The target is a galectin with the sequence: MSGRYNVPYRTLVPEGFGVGTVMIVRGVVHTRADRFYINLLCSDDPGSETVLHFNPRLDESTVVFNTLKCGEWGPEERGLGIPFQRGQKFHLLLVASKRGFKVVVADSEYHHFVYRLPPERARLLEIGGDVQLELVEIF

The starting minibinder has the sequence: MSEEEVKRVLRKILRLIAEKDDDLAVGFAIEVRDLYVAGDYELVRRLLEFLEENPAADGAERYRQAKSFLESQ

All structures and binding effects described here are computed predictions, not measurements.

The first design, R11→A/Y36→T, alters two binder helices. In helix 1, R11 forms a salt bridge with target E15, hydrogen bonds to target T21 and the F139 backbone, and rests on F139. In helix 2, Y36 lies against target I24, E137 and F139. The pair is predicted to destabilize the complex greatly. No reliable binding mode emerges, so the loss of two large contacting side chains is a plausible cause, but their shares are unknown.

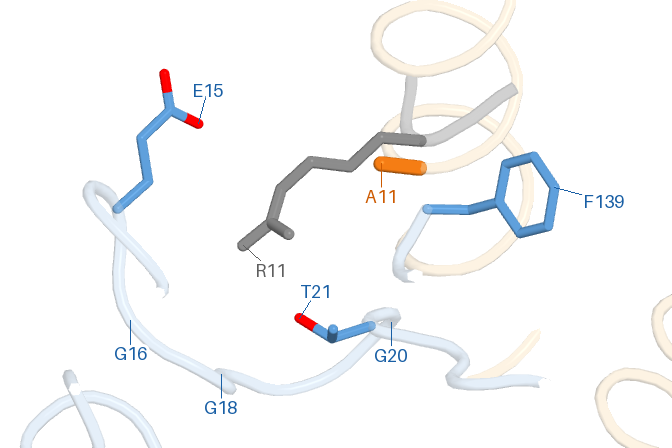
R11→A near target E15, T21 and F139, with the old side chain gray, the new one orange and target residues blue. These views use one predicted model apiece and draw its polar contacts as dashes; the description keeps to bonds found in a majority of the models.

K7→F/A29→W replaces a helix 1 lysine that pairs with target E137 and touches F139, and a helix 2 alanine seated on target V22 and L93. Strong destabilization is predicted, and the binder cannot be placed with confidence. Phenylalanine cannot form the salt bridge, and tryptophan may be too large for the alanine's space.

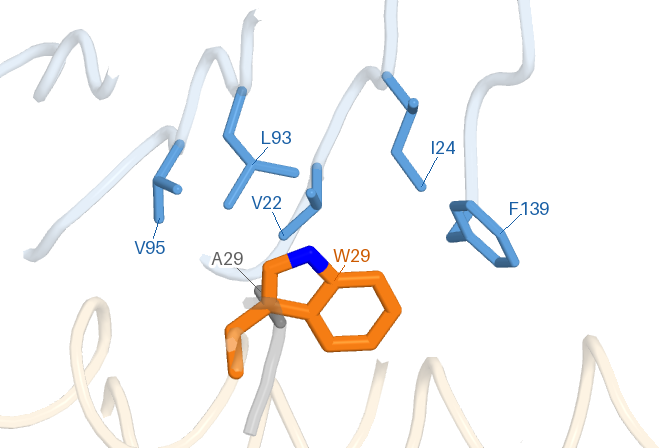
A29→W beside target V22, I24 and L93.

In K20→Q/D22→E, binder K20 has no lasting target contact, while D22 touches the target loop at S97 and K98 and hydrogen bonds to the K98 backbone. These mutations are predicted to stabilize the complex, and both enter the baseline, the best design so far. E22 keeps the loop contacts and adds a salt bridge to target K102, while Q20 stays unengaged. Glutamate's longer reach probably outweighs a few contacts lost elsewhere, although neither mutation is tested alone.

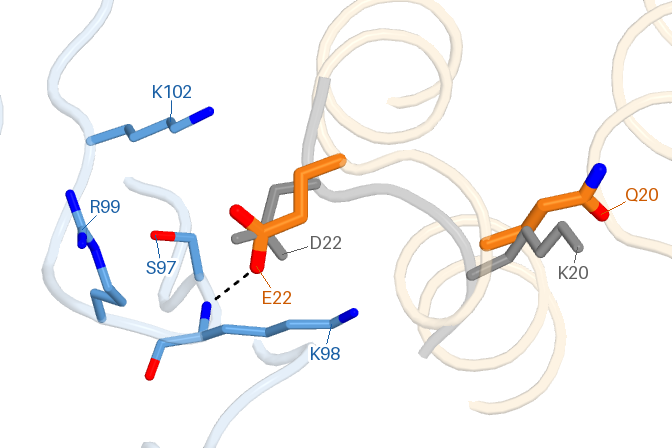
K20→Q/D22→E with target S97, K98 and K102.

I30→N/Y36→W changes an isoleucine resting on target V104 and the tyrosine covering target I24 and E137. The modelled complex is far less stable than the baseline. N30 only grazes target L93 and D107, W36 meets target E137 and F139 but leaves I24, and binder R33 loses its hold on target H91 and the A106 backbone. Added polarity, added bulk or both may unsettle helix 2.

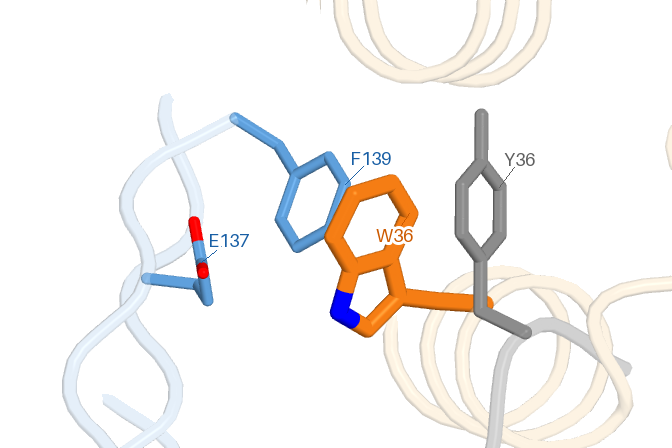
Y36→W near target E137 and F139, with the old binder laid onto the new pose.

R15→Y/R33→Q exchanges two arginines. R15 hydrogen bonds to the backbone of target V19, while R33 lies along target I24, H91 and A106, bonds to the A106 backbone and pairs with D107. The prediction is a large loss of stability. Y15 merely brushes target V19 and G20, and Q33 retains only target I24. Both sites give up polar interactions, and either could account for the loss.

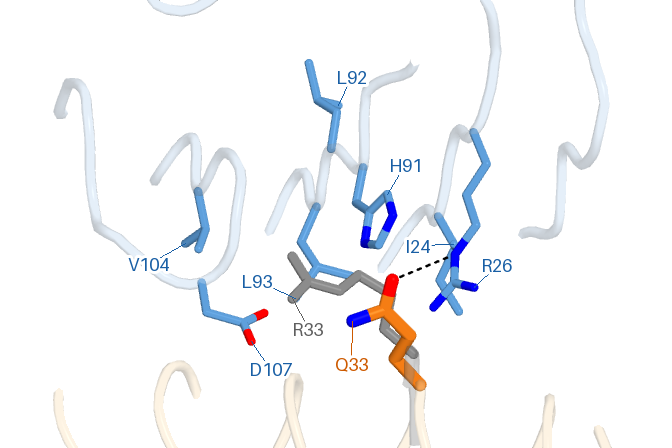
R33→Q among target I24, H91 and D107.

R33→H changes only the arginine that spans target I24 to D107. It is predicted to destabilize the complex severely and yields no dependable pose. Histidine, like glutamine, is shorter than arginine and largely uncharged, suggesting that this site needs both length to cross the target's strands and positive charge to meet D107.

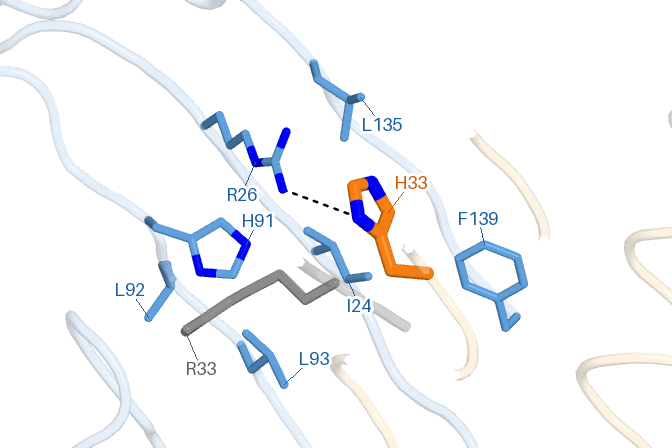
R33→H near target I24, H91 and L93.

V37→N replaces a helix 2 valine that sits against target R26 and H91 and accepts a hydrogen bond from R26 through its backbone. Predicted stability falls sharply. N37 hydrogen bonds to both target residues and still touches H91, but these bonds may not repay the cost of stripping water from an amide and losing valine's nonpolar fit.

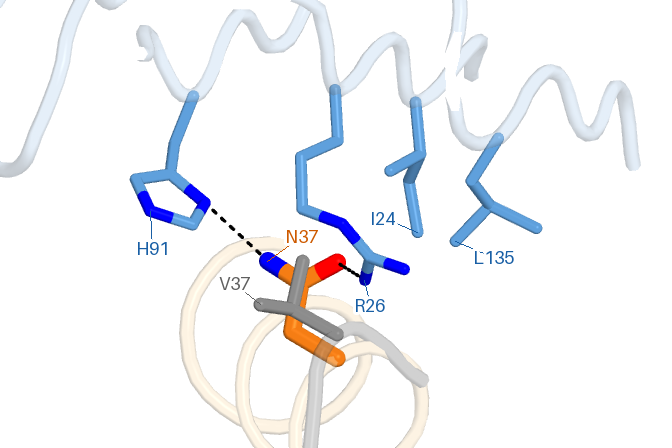
V37→N beside target R26 and H91.

Y36→P substitutes proline for the ring lying on target I24 and E137. This is predicted to destabilize the complex greatly, leaving the binder's placement uncertain. Proline removes the aromatic surface and, lacking a backbone amide hydrogen, may also distort helix 2.

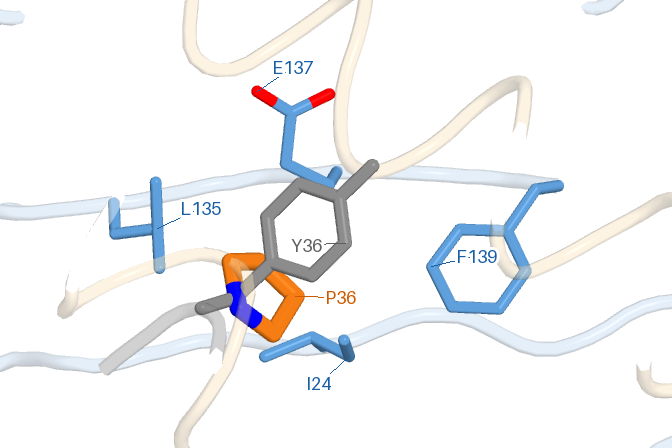
Y36→P near target I24 and E137, with the variant laid onto the earlier design's pose.

E22→A/A29→D alters the glutamate that engages target S97, K98 and K102 and the alanine facing target V22 and L93. A much less stable complex is predicted, with no trustworthy arrangement of the partners. Alanine cannot pair with K102, and aspartate would press a charge against hydrophobic residues, so both mutations are suspects.

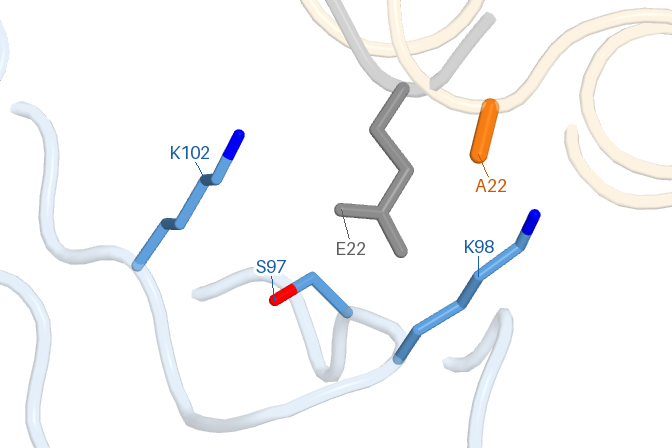
E22→A near target S97, K98 and K102, with the variant laid onto the earlier design's pose.

L14→I reshapes a helix 1 side chain that touches target V22 and F139. The mutation is predicted to stabilize the complex and joins the baseline. I14 has the same partners, so the contacts do not explain the gain, though its different branching may fit this nonpolar patch more closely.

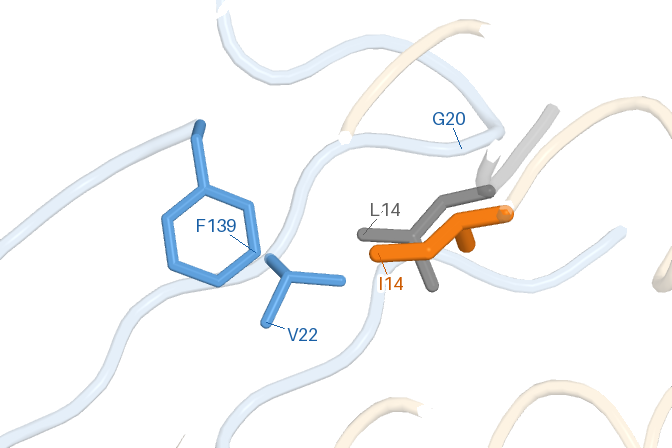
L14→I beside target V22 and F139.

V44→L lies in helix 3, where the valine makes no persistent contact with the target. Destabilization is predicted. L44 also stays off the target, yet contacts shift elsewhere: binder R11 and I14 gain target G20, while I14 loses target F139 and binder A29 loses target L93. The larger side chain may act indirectly by changing how the helices pack.

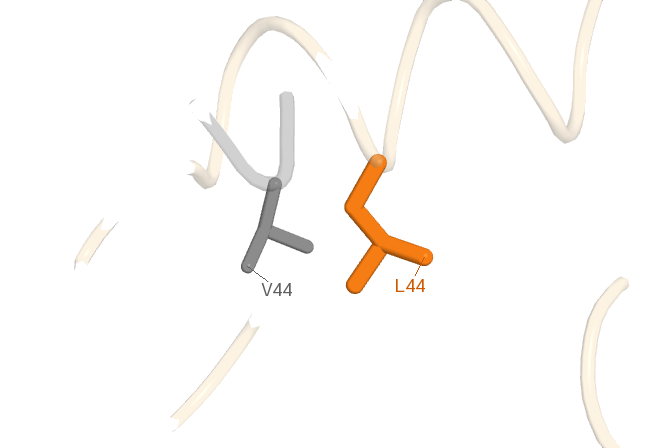
V44→L, with no target residue close enough to be drawn.

K7→R/R11→M changes the residues that form salt bridges with target E137 and E15, respectively, and both touch target F139. Together they are predicted to destabilize the complex strongly. R7 keeps its bridge but leaves F139, while M11 lies on target T21 and F139 without pairing to E15. The missing charge is a likely contributor, though packing is also lost at binder I14, A29 and I30.

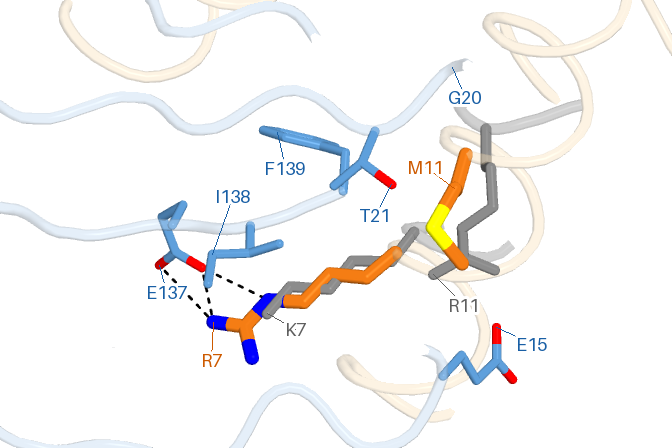
K7→R/R11→M with target E15, T21, E137 and F139.

A18→L/V32→I enlarges a helix 1 alanine with no regular target partner and a helix 2 valine touching target F139. The computed complex is more stable, and both mutations pass into the baseline. L18 reaches target V19 and S97, I32 stays on F139, and the backbone of binder E19 gains a hydrogen bond to target K98, although binder E22 leaves S97. Leucine's new packing against the loops may explain the gain, but isoleucine could contribute too.

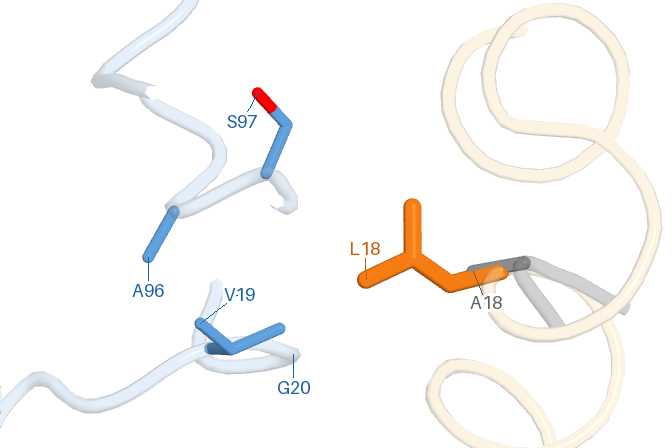
A18→L beside target V19 and S97.

V26→N replaces a helix 2 valine in only glancing contact with target L93, V95, K102 and V104. A large drop in stability is predicted. N26 settles against K102, while the salt bridges from binder E22 to target K102 and binder R11 to target E15 disappear. An amide probably suits this mostly hydrophobic surface poorly and may disturb the lysine.

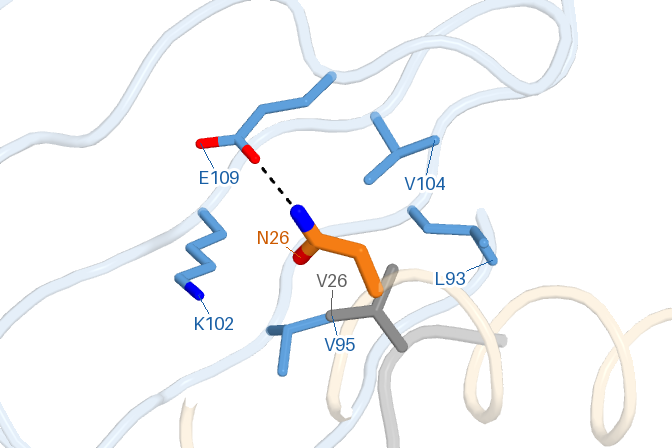
V26→N among target L93, V95, K102 and V104.

V37→E puts an acid where valine meets target R26 and H91. It is predicted to destabilize the complex severely. Despite the nearby arginine, E37 forms no salt bridge and only skims target I24, R26, H91 and L135, and distant contacts around target K98 rearrange. As with asparagine, the result suggests a preference for compact nonpolar packing here.

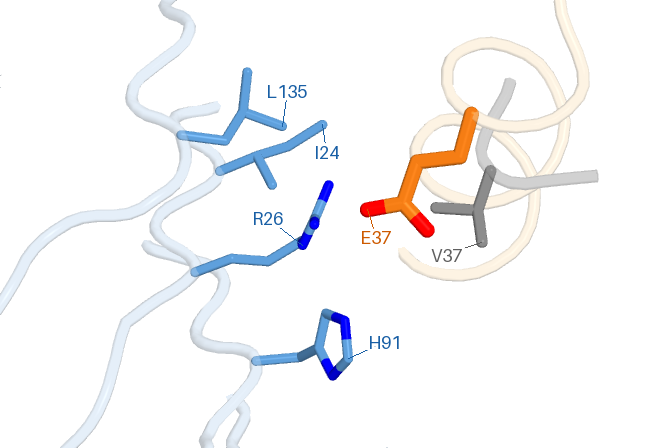
V37→E near target R26 and H91, with the old binder laid onto the new pose.

Y36→Q trades the ring on target I24 and E137 for a flexible amide. The complex is predicted to be far less stable. Q36 touches target I24 and F139, and binder K7 loses its salt bridge to target E137. Since the designs carrying threonine, tryptophan and proline also fare poorly, tyrosine's particular size and shape appear to matter.

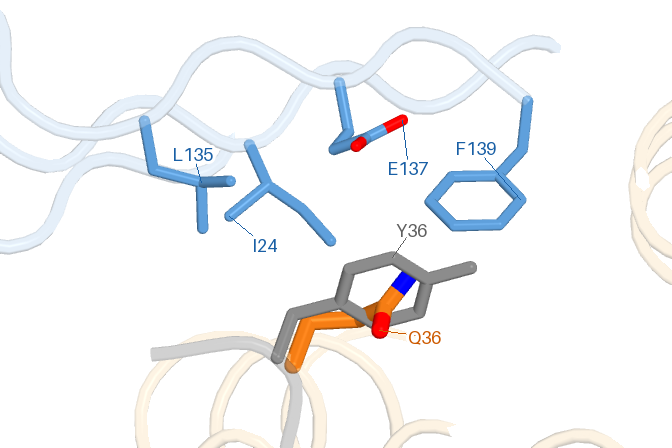
Y36→Q with target I24, E137 and F139.

The best design overall carries L14→I/A18→L/K20→Q/D22→E/V32→I and is predicted to form a much more stable complex than the starting binder, with a confidently modelled interface. Its sequence is: MSEEEVKRVLRKIIRLILEQDEDLAVGFAIEIRDLYVAGDYELVRRLLEFLEENPAADGAERYRQAKSFLESQ

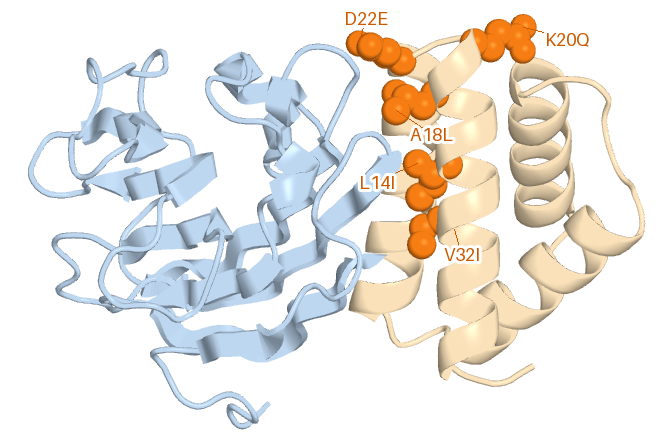
The final complex, with the target pale blue, the binder pale orange and side chains that differ from the start as orange spheres.

The predictions favor a binder whose first two helices cover the galectin's hydrophobic strand residues V22, I24, L93, V104 and F139. On the binder, this means aliphatic side chains at 10, 14, 30 and 32, a small one at 29 and tyrosine at 36, with valines at 26 and 37 and a leucine at 18 extending onto the target's loops. Long charged side chains surround this patch: binder K7, R11, E22 and R33 pair with target E137, E15, K102 and D107, respectively.

Single mutations support binder I14, V26, R33, Y36 and V37 most directly, while the other interface preferences rest on paired mutations or contacts alone. The predictions disfavor polar replacements for the interface valines, a shorter residue at 33, substitution of Y36 and leucine at 44. With less certainty, they also argue against bulk or charge at 29 and against giving up the surrounding salt bridges.